# Fitting a nanobody to a DUF3349 protein surface

A surface that mixes exposed hydrophobic side chains with carboxylates poses a chemical problem: a binder must cover the former without stranding the latter away from water or a polar partner. Such a site was the target here, on a DUF3349 domain-containing protein from Corynebacterium. All structures and binding outcomes below were computed predictions, not laboratory measurements.

Target sequence: MNKDFFSWVEEYLADGDWPSLYDVYRFFGYDPFAPTREEIAASINAIFATGKLKIMLVNPVIKKVFTPGEADVEEVIEEVASQDPDFSMMAYFIDVIKD

Starting nanobody: QVQLQESGGGLVQAGGSLRLSCAASGNTFNIRIMGWYRQAPGKEREFVASIYGFGTTNYADSVKGRFTISRDNAKNTVYLQMNSLKPEDTAVYYCAVLAVRYDPGGEPRWYWGQGTQVTVSS

Predicted structure:
């Protein structure tokens, strides 16, 4: 049975882990070690298109949260695309927006 | 709660080698990233090296070719082999791990060790 993206995220969280961009790329059938810019864009857009998901950049120094409607989507795509894929796929997490 | 214990620091002459270890213990978490940071007096903490859950590694330019990060998943331990040490490598070295355990209302967290001093004399 195919799951829609939002339901997949909720199930992933219920299993006790935050999905990262690695997991999102795999959900869409992309190679998480070498996503194209178009695949990165499609993934970021899919996350924000739900209206219910946020992206959390979590590194040892900086935390940053990107929410739909507030974030500049093109800037998020460019930031992710400019980084080492290994870092970007592991340090950007997806969570449900609360309240 | 994850606890991190660094070891292996000390005083060494320029050109020498040290091997740092960091053992993670505590509650079971999914450890996504393990890494090393360092802080010299009067400077901000800076990235040294990281190793991802899939085995890929990343290094600061200043240590490439001299330092090697590795991990032992069975022991939840990360290592930093430091060769060709320079006085500029003198710093407190901190182990850091990104450990994930979903908690509604929470967030993924980085955990830090207490640090181990590395001093490289000329």
């Amino acid at each position: 049975m195919n799951k829609d993206f939002f339901s997949w995220v909720e199930e992933y969280l219920a299993d006790g882990d935050w999905p990262s961009l690695y997991d999102v790329y795999r959900f869409f059938g992309y190679d998480p070690f070498a996503p194209t810019r178009e695949e990165i864009a499609a993934s970021i857009n899919a996350i924000f298109a739900t209206g219910k998901l946020k992206i959390m950049l979590v590194n040892p120094v900086i935390k940053k949260v990107f929410t739909p409607g507030e974030a500049d989507v093109e800037e998020v795509i460019e930031e992710v695309a400019s980084q080492d894929p290994d870092f970007s796929m592991m340090a950007y997490f997806i969570d449900v927006i609360k309240d | 709660q994850v606890q991190l214990q660094e070891s292996g620091g000390g005083l060494v002459q320029a050109g020498g080698s040290l091997r740092l270890s960091c053992a993670a213990s505590g509650n079971t978490f999914n450890i996504r990233i393990m890494g090393w940071y360092r802080q010299a007096p009067g400077k901000e903490r800076e990235f040294v090296a990281s190793i991802y859950g899939f085995g890929t590694t990343n290094y600061a330019d200043s240590v490439k070719g001299r330092f090697t990060i590795s991990r032992d998943n069975a022991k939840n331990t990360v290592y930093l082999q430091m060769n060709s040490l320079k006085p500029e490598d003198t710093a407190v070295y901190y182990c850091a791990v990104l450990a994930v355990r979903y908690d509604p209302g929470g967030e993924p967290r980085w955990y830090w060790g207490q640090g181990t001093q590395v001093t490289v004399s000329s």

Numbering is sequential along each chain, not by an antibody scheme. Target residues are labelled as such, and all others belong to the binder. Each design was built on and compared with the current lead, initially the starting nanobody, and only improvements were carried forward.

## The surface around target Trp18 and Met90

With tryptophan in place of Tyr102 and tyrosine in place of Glu107, the prediction was reduced binding. In CDR3, Tyr102 had rested against target Leu13 and Gly16 to Trp18, while Glu107 had formed a salt bridge with target Lys63. Added bulk or lost charge may have mattered, but no reliable pose emerged.

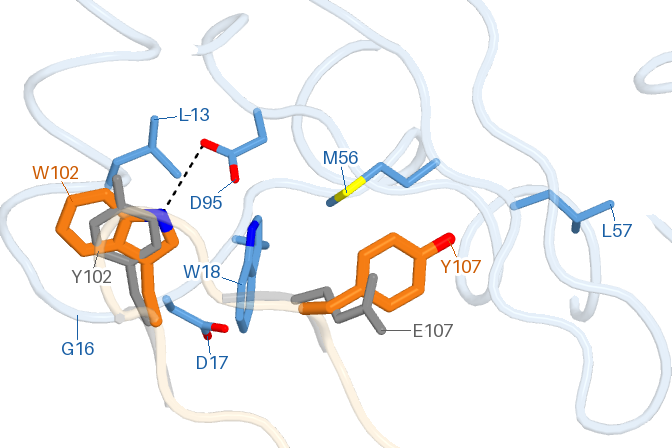
Tryptophan in place of Tyr102 and tyrosine in place of Glu107 near target Leu13 and Trp18, with old side chains gray, new ones orange and target residues blue. Dashes in these pictures mark polar contacts in a single prediction; a bond that most other predictions lack is treated as absent in the text.

For threonine in place of Arg32 and methionine in place of Pro108, the computed consequence for complex formation was a large loss. Arg32 in CDR1 had hydrogen-bonded to target Trp18 and Ser20 and paired with target Asp23, a reach that threonine lacks. Pro108 had nestled among target Trp18, Met56, Val58 and Phe93. The new contacts were uncertain.

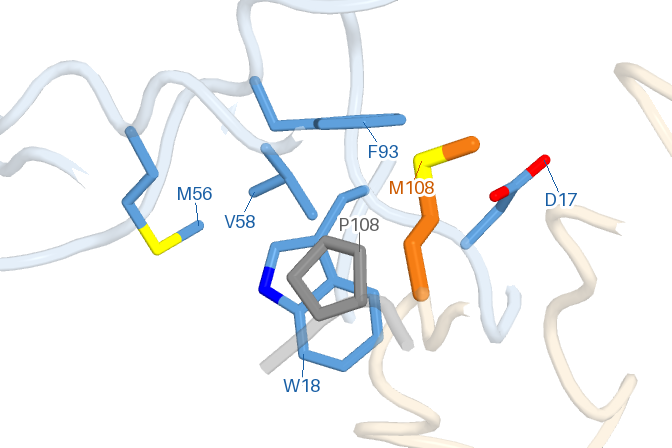
Methionine in place of Pro108, overlaid on the earlier pose near target Trp18, Met56, Val58 and Phe93.

Valine in place of Ile33 and leucine in place of Val100 were expected to weaken binding. Ile33 had touched target Met90, and Val100 had met target Asp17, Trp18 and Phe93. Both mutations preserved hydrophobicity, suggesting a problem of shape, although the complex could not be modelled confidently.

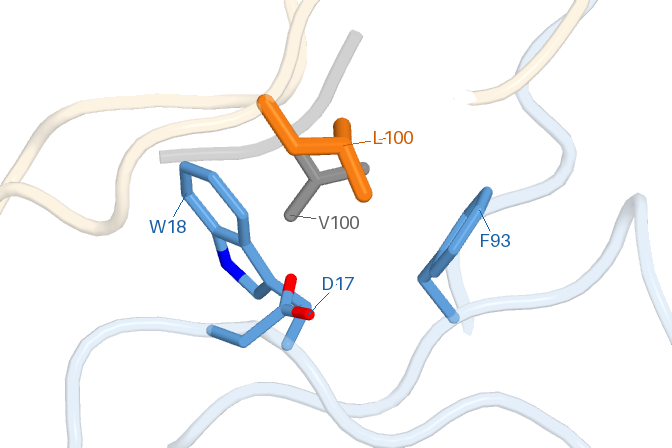
Leucine in place of Val100, with target Asp17, Trp18 and Phe93.

With leucine in place of Arg101 and isoleucine in place of Pro108, predicted binding fell sharply. Arg101 had only grazed target Gly16 and Trp18, whereas Pro108 had sat on the hydrophobic patch. Proline's compact ring may have both fitted there and stiffened CDR3, but no dependable structure tested this.

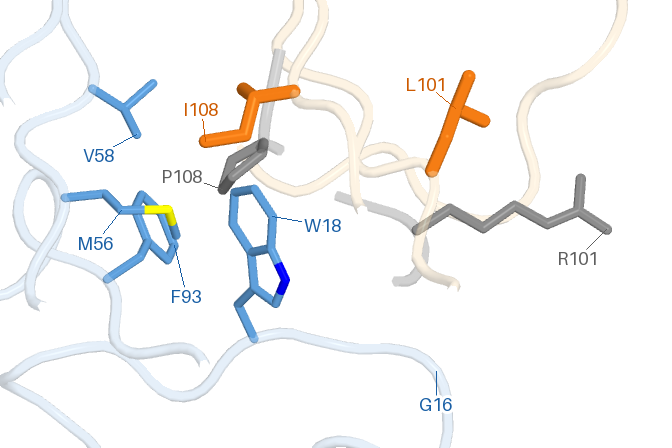
Isoleucine in place of Pro108 and leucine in place of Arg101, with target Gly16, Trp18 and Phe93.

Glutamine in place of Phe54 and phenylalanine in place of Leu98 brought a large computed loss. Phe54 in CDR2 had lain against target Tyr22, Phe33 and Met90, and Leu98 against target Phe93. The pose was unresolved, but an amide would plausibly cover the first patch poorly, and a ring might crowd the second.

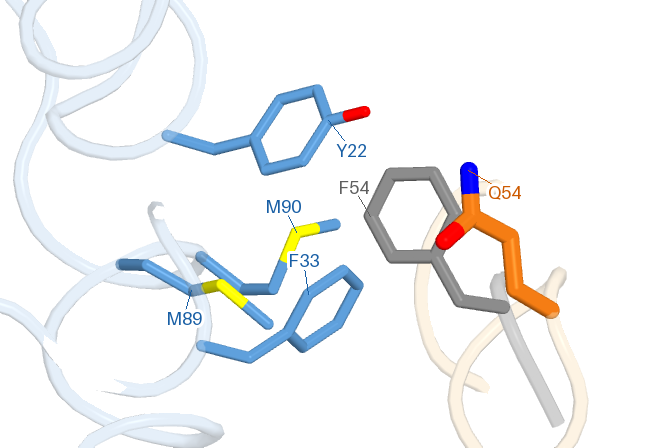
Glutamine in place of Phe54, overlaid on the earlier pose near target Tyr22, Phe33 and Met90.

Serine in place of Phe54 and glutamate in place of Asp103 were expected to weaken binding. Asp103 had scarcely reached target Trp18, so the missing aromatic ring seemed the likelier cause. Neither new residue could be placed reliably.

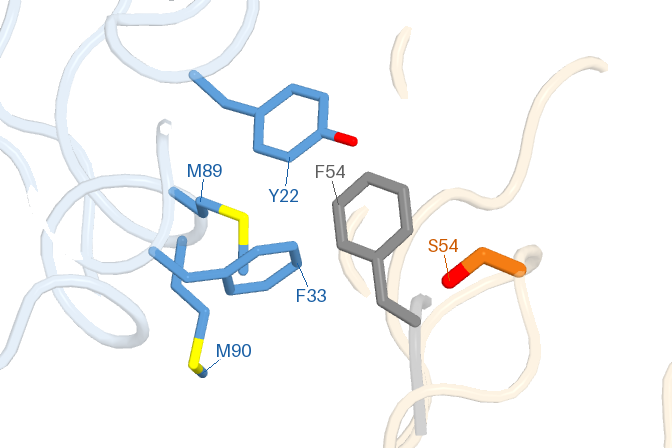
Serine in place of Phe54, with target Tyr22, Phe33, Met89 and Met90.

## The target's Gly16 loop and Phe87 helix

With proline in place of Asn58 and glycine in place of Asp103, the prediction was enhanced binding, and this design became the current lead. Asn58 had brushed target Asp84, and proline made no lasting contact. Gly103 gained a backbone hydrogen bond with target Gly16, perhaps because glycine let the loop turn more freely.

Elsewhere, Arg32 gained contact with target Phe93 and now paired with target Asp17, giving up its bonds to target Trp18 and Asp23. Ile33 reached target Phe87, and Tyr52 exchanged target Met90 for target Asp84. Neither mutation could be credited alone.

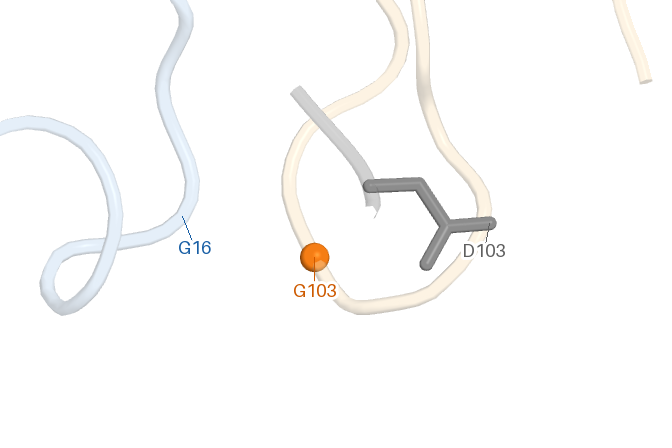
Glycine in place of Asp103 beside target Gly16, with the old binder overlaid on the new pose.

For glutamine in place of Arg32 and tyrosine in place of Arg101, the computed consequence was a loss. Arg101 had remained peripheral, but Arg32 had combined its salt bridge with packing against target Met90 and Phe93. Neutral glutamine could not supply that charge, a possible explanation in the absence of a trustworthy pose.

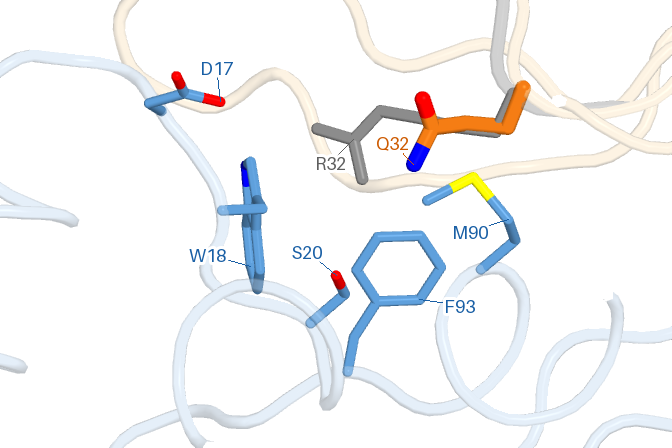
Glutamine in place of Arg32, with target Asp17, Met90 and Phe93.

Threonine in place of Ile33 and glutamine in place of Val100 were expected to weaken binding greatly. Ile33 had covered target Phe87 and Met90, and Val100 had adjoined target Trp18 and Phe93. The new arrangement was uncertain, but burying polar groups against these side chains would probably be costly.

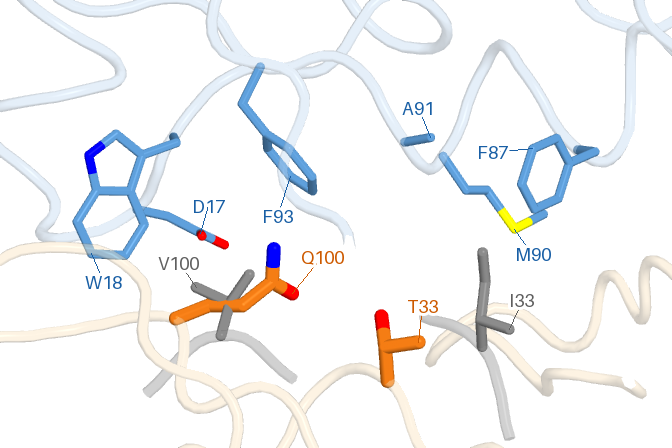
Glutamine in place of Val100 and threonine in place of Ile33, with target Trp18, Phe87, Met90 and Phe93.

With lysine in place of Arg32 and phenylalanine in place of Tyr52, the prediction was much weaker binding. Tyr52 had lain along target Asp84, Asp86 and Phe87. Charge and aromaticity survived, so arginine's flat guanidinium group or tyrosine's hydroxyl may have mattered, though no credible pose showed which.

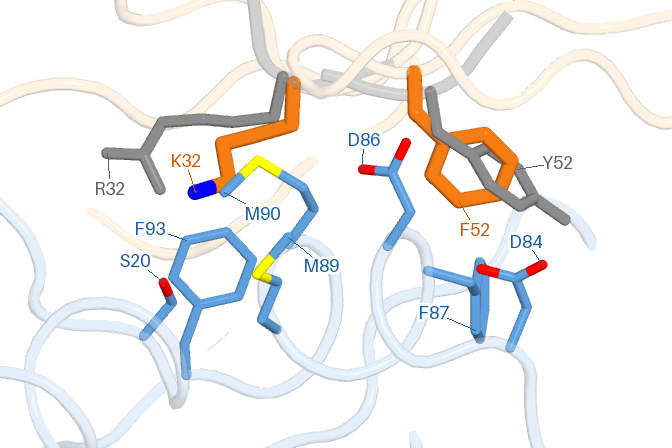
Lysine in place of Arg32 and phenylalanine in place of Tyr52, overlaid on the earlier pose near target Asp86, Phe87 and Phe93.

Leucine in place of Ile33 and serine in place of Gly55 produced a large computed loss. The Gly55 backbone had hydrogen-bonded to target Asp86. A side chain might have strained that turn, or leucine's different branching might have suited target Phe87 and Met90 less well. The geometry remained unsettled.

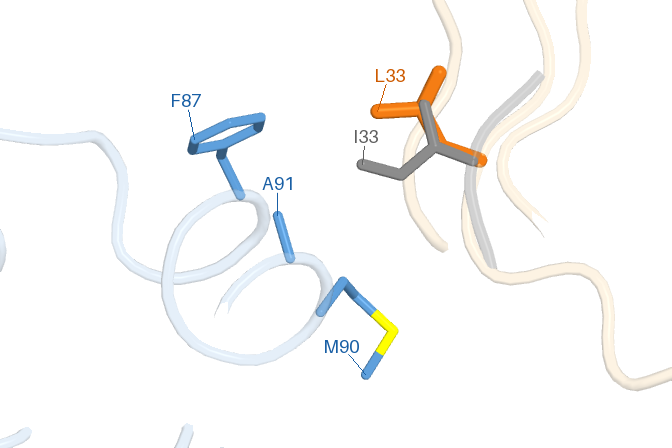
Leucine in place of Ile33, overlaid on the earlier pose near target Phe87, Met90 and Ala91.

Histidine in place of Tyr52 and isoleucine in place of Phe54 were expected to weaken binding severely. Tyr52 had flanked target Phe87, while Phe54 had spanned target Tyr22, Phe33, Met89 and Met90 and bonded through its backbone to target Asp86. The smaller replacements, whose positions were uncertain, probably covered less surface.

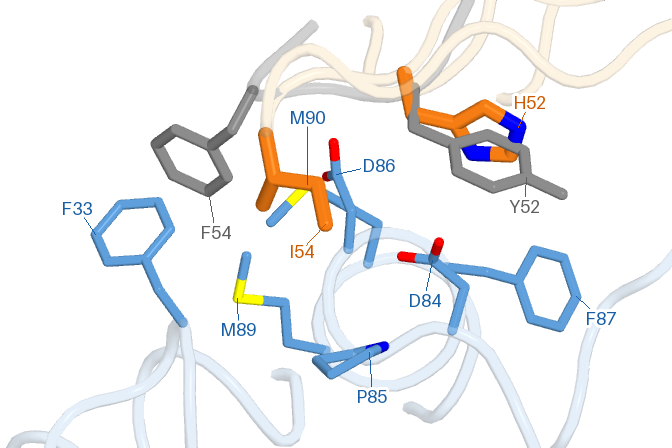
Isoleucine in place of Phe54 and histidine in place of Tyr52, overlaid on the earlier pose near target Phe33, Asp86 and Met90.

## The charged rim and the target's Val58 strand

With arginine in place of Tyr102 and tyrosine in place of Trp110, predicted binding improved, and this design became the current lead. Position 102 shifted its contact from target Asp17 to target Gly16. Tyr110 kept tryptophan's packing on target Val58, Asn59 and Pro60 but lost its hydrogen bond to that backbone, and Gly103 lost its bond to target Gly16. These contacts did not explain the gain, although added positive charge may have suited the acidic surface.

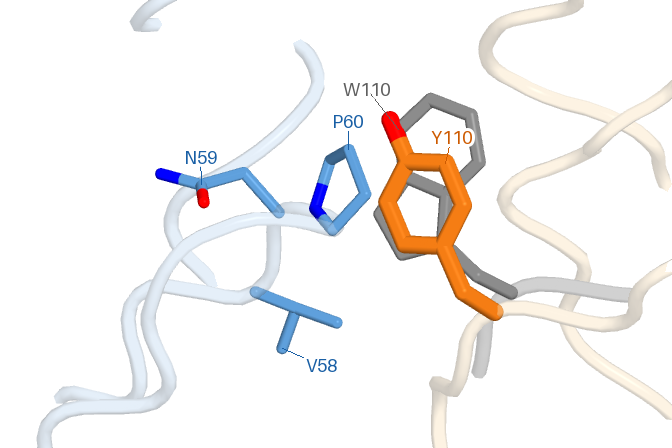
Tyrosine in place of Trp110, with target Val58, Asn59 and Pro60.

For glycine in place of Arg32 and aspartate in place of Glu107, the computed consequence was a loss. Glycine merely brushed target Met90, surrendering arginine's interactions with target Asp17, Trp18 and Phe93. Glu107 had sat near the like charge of target Asp95, whereas aspartate paired with target Lys63. That bridge and new Phe29 contacts apparently could not offset the missing arginine and some lost CDR2 contacts.

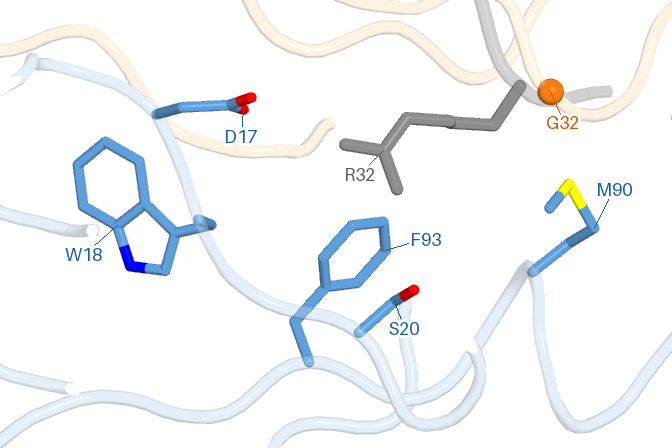
Glycine in place of Arg32, with target Asp17, Trp18, Met90 and Phe93.

Arginine in place of Gly55 and isoleucine in place of Glu107 were expected to weaken binding greatly. Arg55 reached target Phe33 and formed a salt bridge with target Asp86, but the backbone bonds from positions 53 to 55 to that aspartate disappeared. Ile33 left target Phe87, and Ile107 hardly met target Trp18. The new bridge may have come at the expense of the loop's fit.

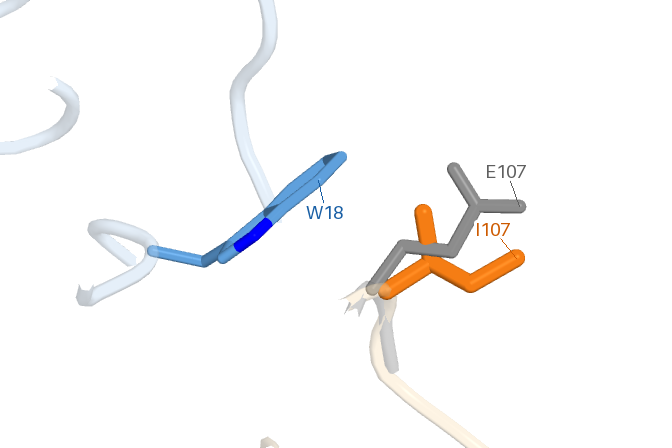
Isoleucine in place of Glu107, with target Trp18.

With valine in place of Arg32 and isoleucine in place of Leu98, the prediction was sharply reduced binding. Valine could not reproduce arginine's polar bonds. Leu98 had fitted against target Val58, Ala91 and Phe93, where branching nearer the backbone might have been awkward. No reliable structure separated these possibilities.

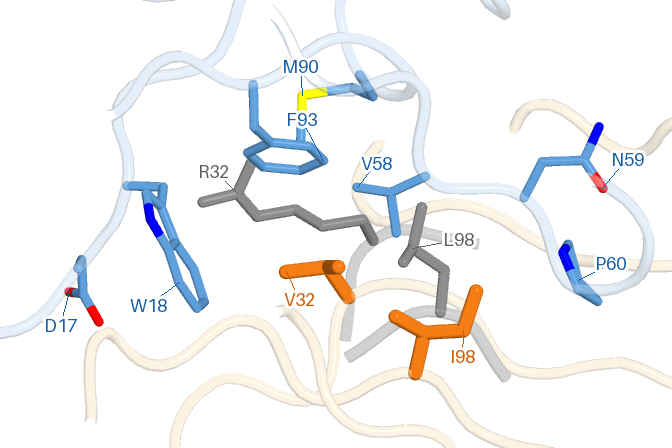
Isoleucine in place of Leu98 and valine in place of Arg32, with target Asp17, Val58 and Phe93.

Lysine in place of Arg32 and glutamate in place of Pro108 gave a large computed loss. Lysine offered less hydrogen-bonding capacity than arginine, and glutamate put a charge where proline had met target Trp18 and Phe93. Either could have hurt, and the binding mode was unclear.

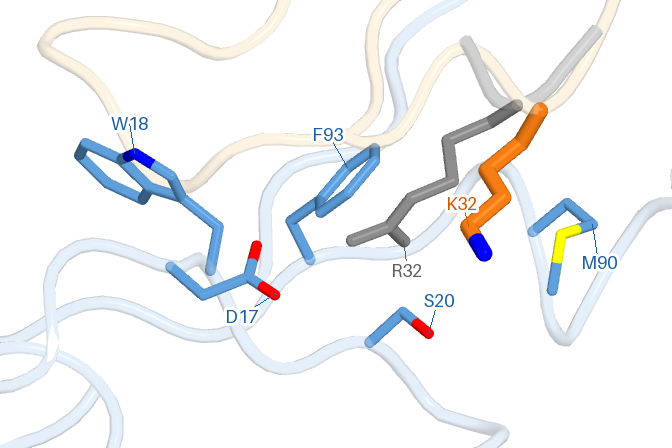
Lysine in place of Arg32, overlaid on the earlier pose near target Asp17, Trp18 and Phe93.

Lysine in place of Pro58 and glycine in place of Val100 were expected to improve binding, and both were kept. Unlike proline, Lys58 engaged the target, forming salt bridges with its Asp84 and Asp86. Gly100 gave up most of valine's packing on target Trp18 and Phe93, but Phe29 and Asn30 reached target Asp17, and Arg102 bonded to the backbone of target Leu13. Arg32, Tyr52 and Gly53 lost contacts with target Met90, Asp84 and Asp86, respectively. Charge pairing, room for the loops to settle, or both could have explained the gain.

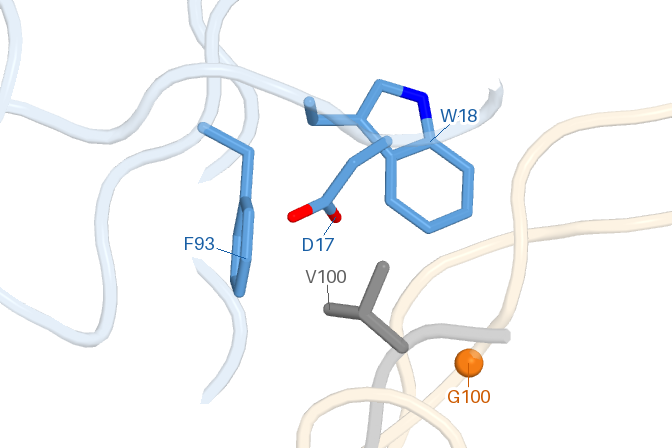
Glycine in place of Val100, with target Asp17, Trp18 and Phe93.

## The interface as a whole

That design was the best overall, carrying Lys58, Gly100, Arg102, Gly103 and Tyr110. Its predicted binding was far better than the starting nanobody's, and its interface was modelled with moderate confidence.

Final sequence: QVQLQESGGGLVQAGGSLRLSCAASGNTFNIRIMGWYRQAPGKEREFVASIYGFGTTKYADSVKGRFTISRDNAKNTVYLQMNSLKPEDTAVYYCAVLAGRRGPGGEPRYYWGQGTQVTVSS

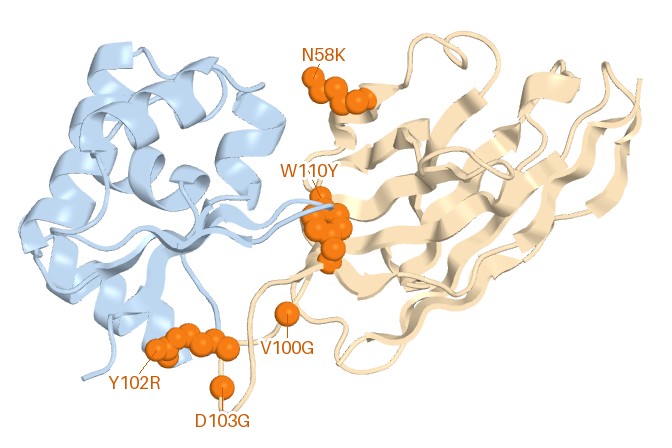
The final complex, with the target pale blue, the binder pale orange and side chains that differ from the start as orange spheres.

Because mutations came in pairs, each positional preference remained an inference. The predictions favored closely fitted hydrophobic groups: Ile33 on target Phe87 and Met90, aromatic Phe54 on target Tyr22 and Phe33, Leu98 and Pro108 around target Val58 and Phe93, and a ring at position 110 over target Pro60.

Around these, they favored partners for the target's carboxylates: Arg32 for target Asp17, Tyr52 and Lys58 near target Asp86, and Arg102 for target Asp95. Glu107 complemented target Lys63, and glycine appeared to suit positions 55, 100 and 103. They argued against replacing Arg32, even with lysine, against putting polar side chains on the hydrophobic patch or reshaping those that already fitted at 33, 98 and 108, and against gaining a salt bridge at position 55 at the cost of the loop's backbone contacts.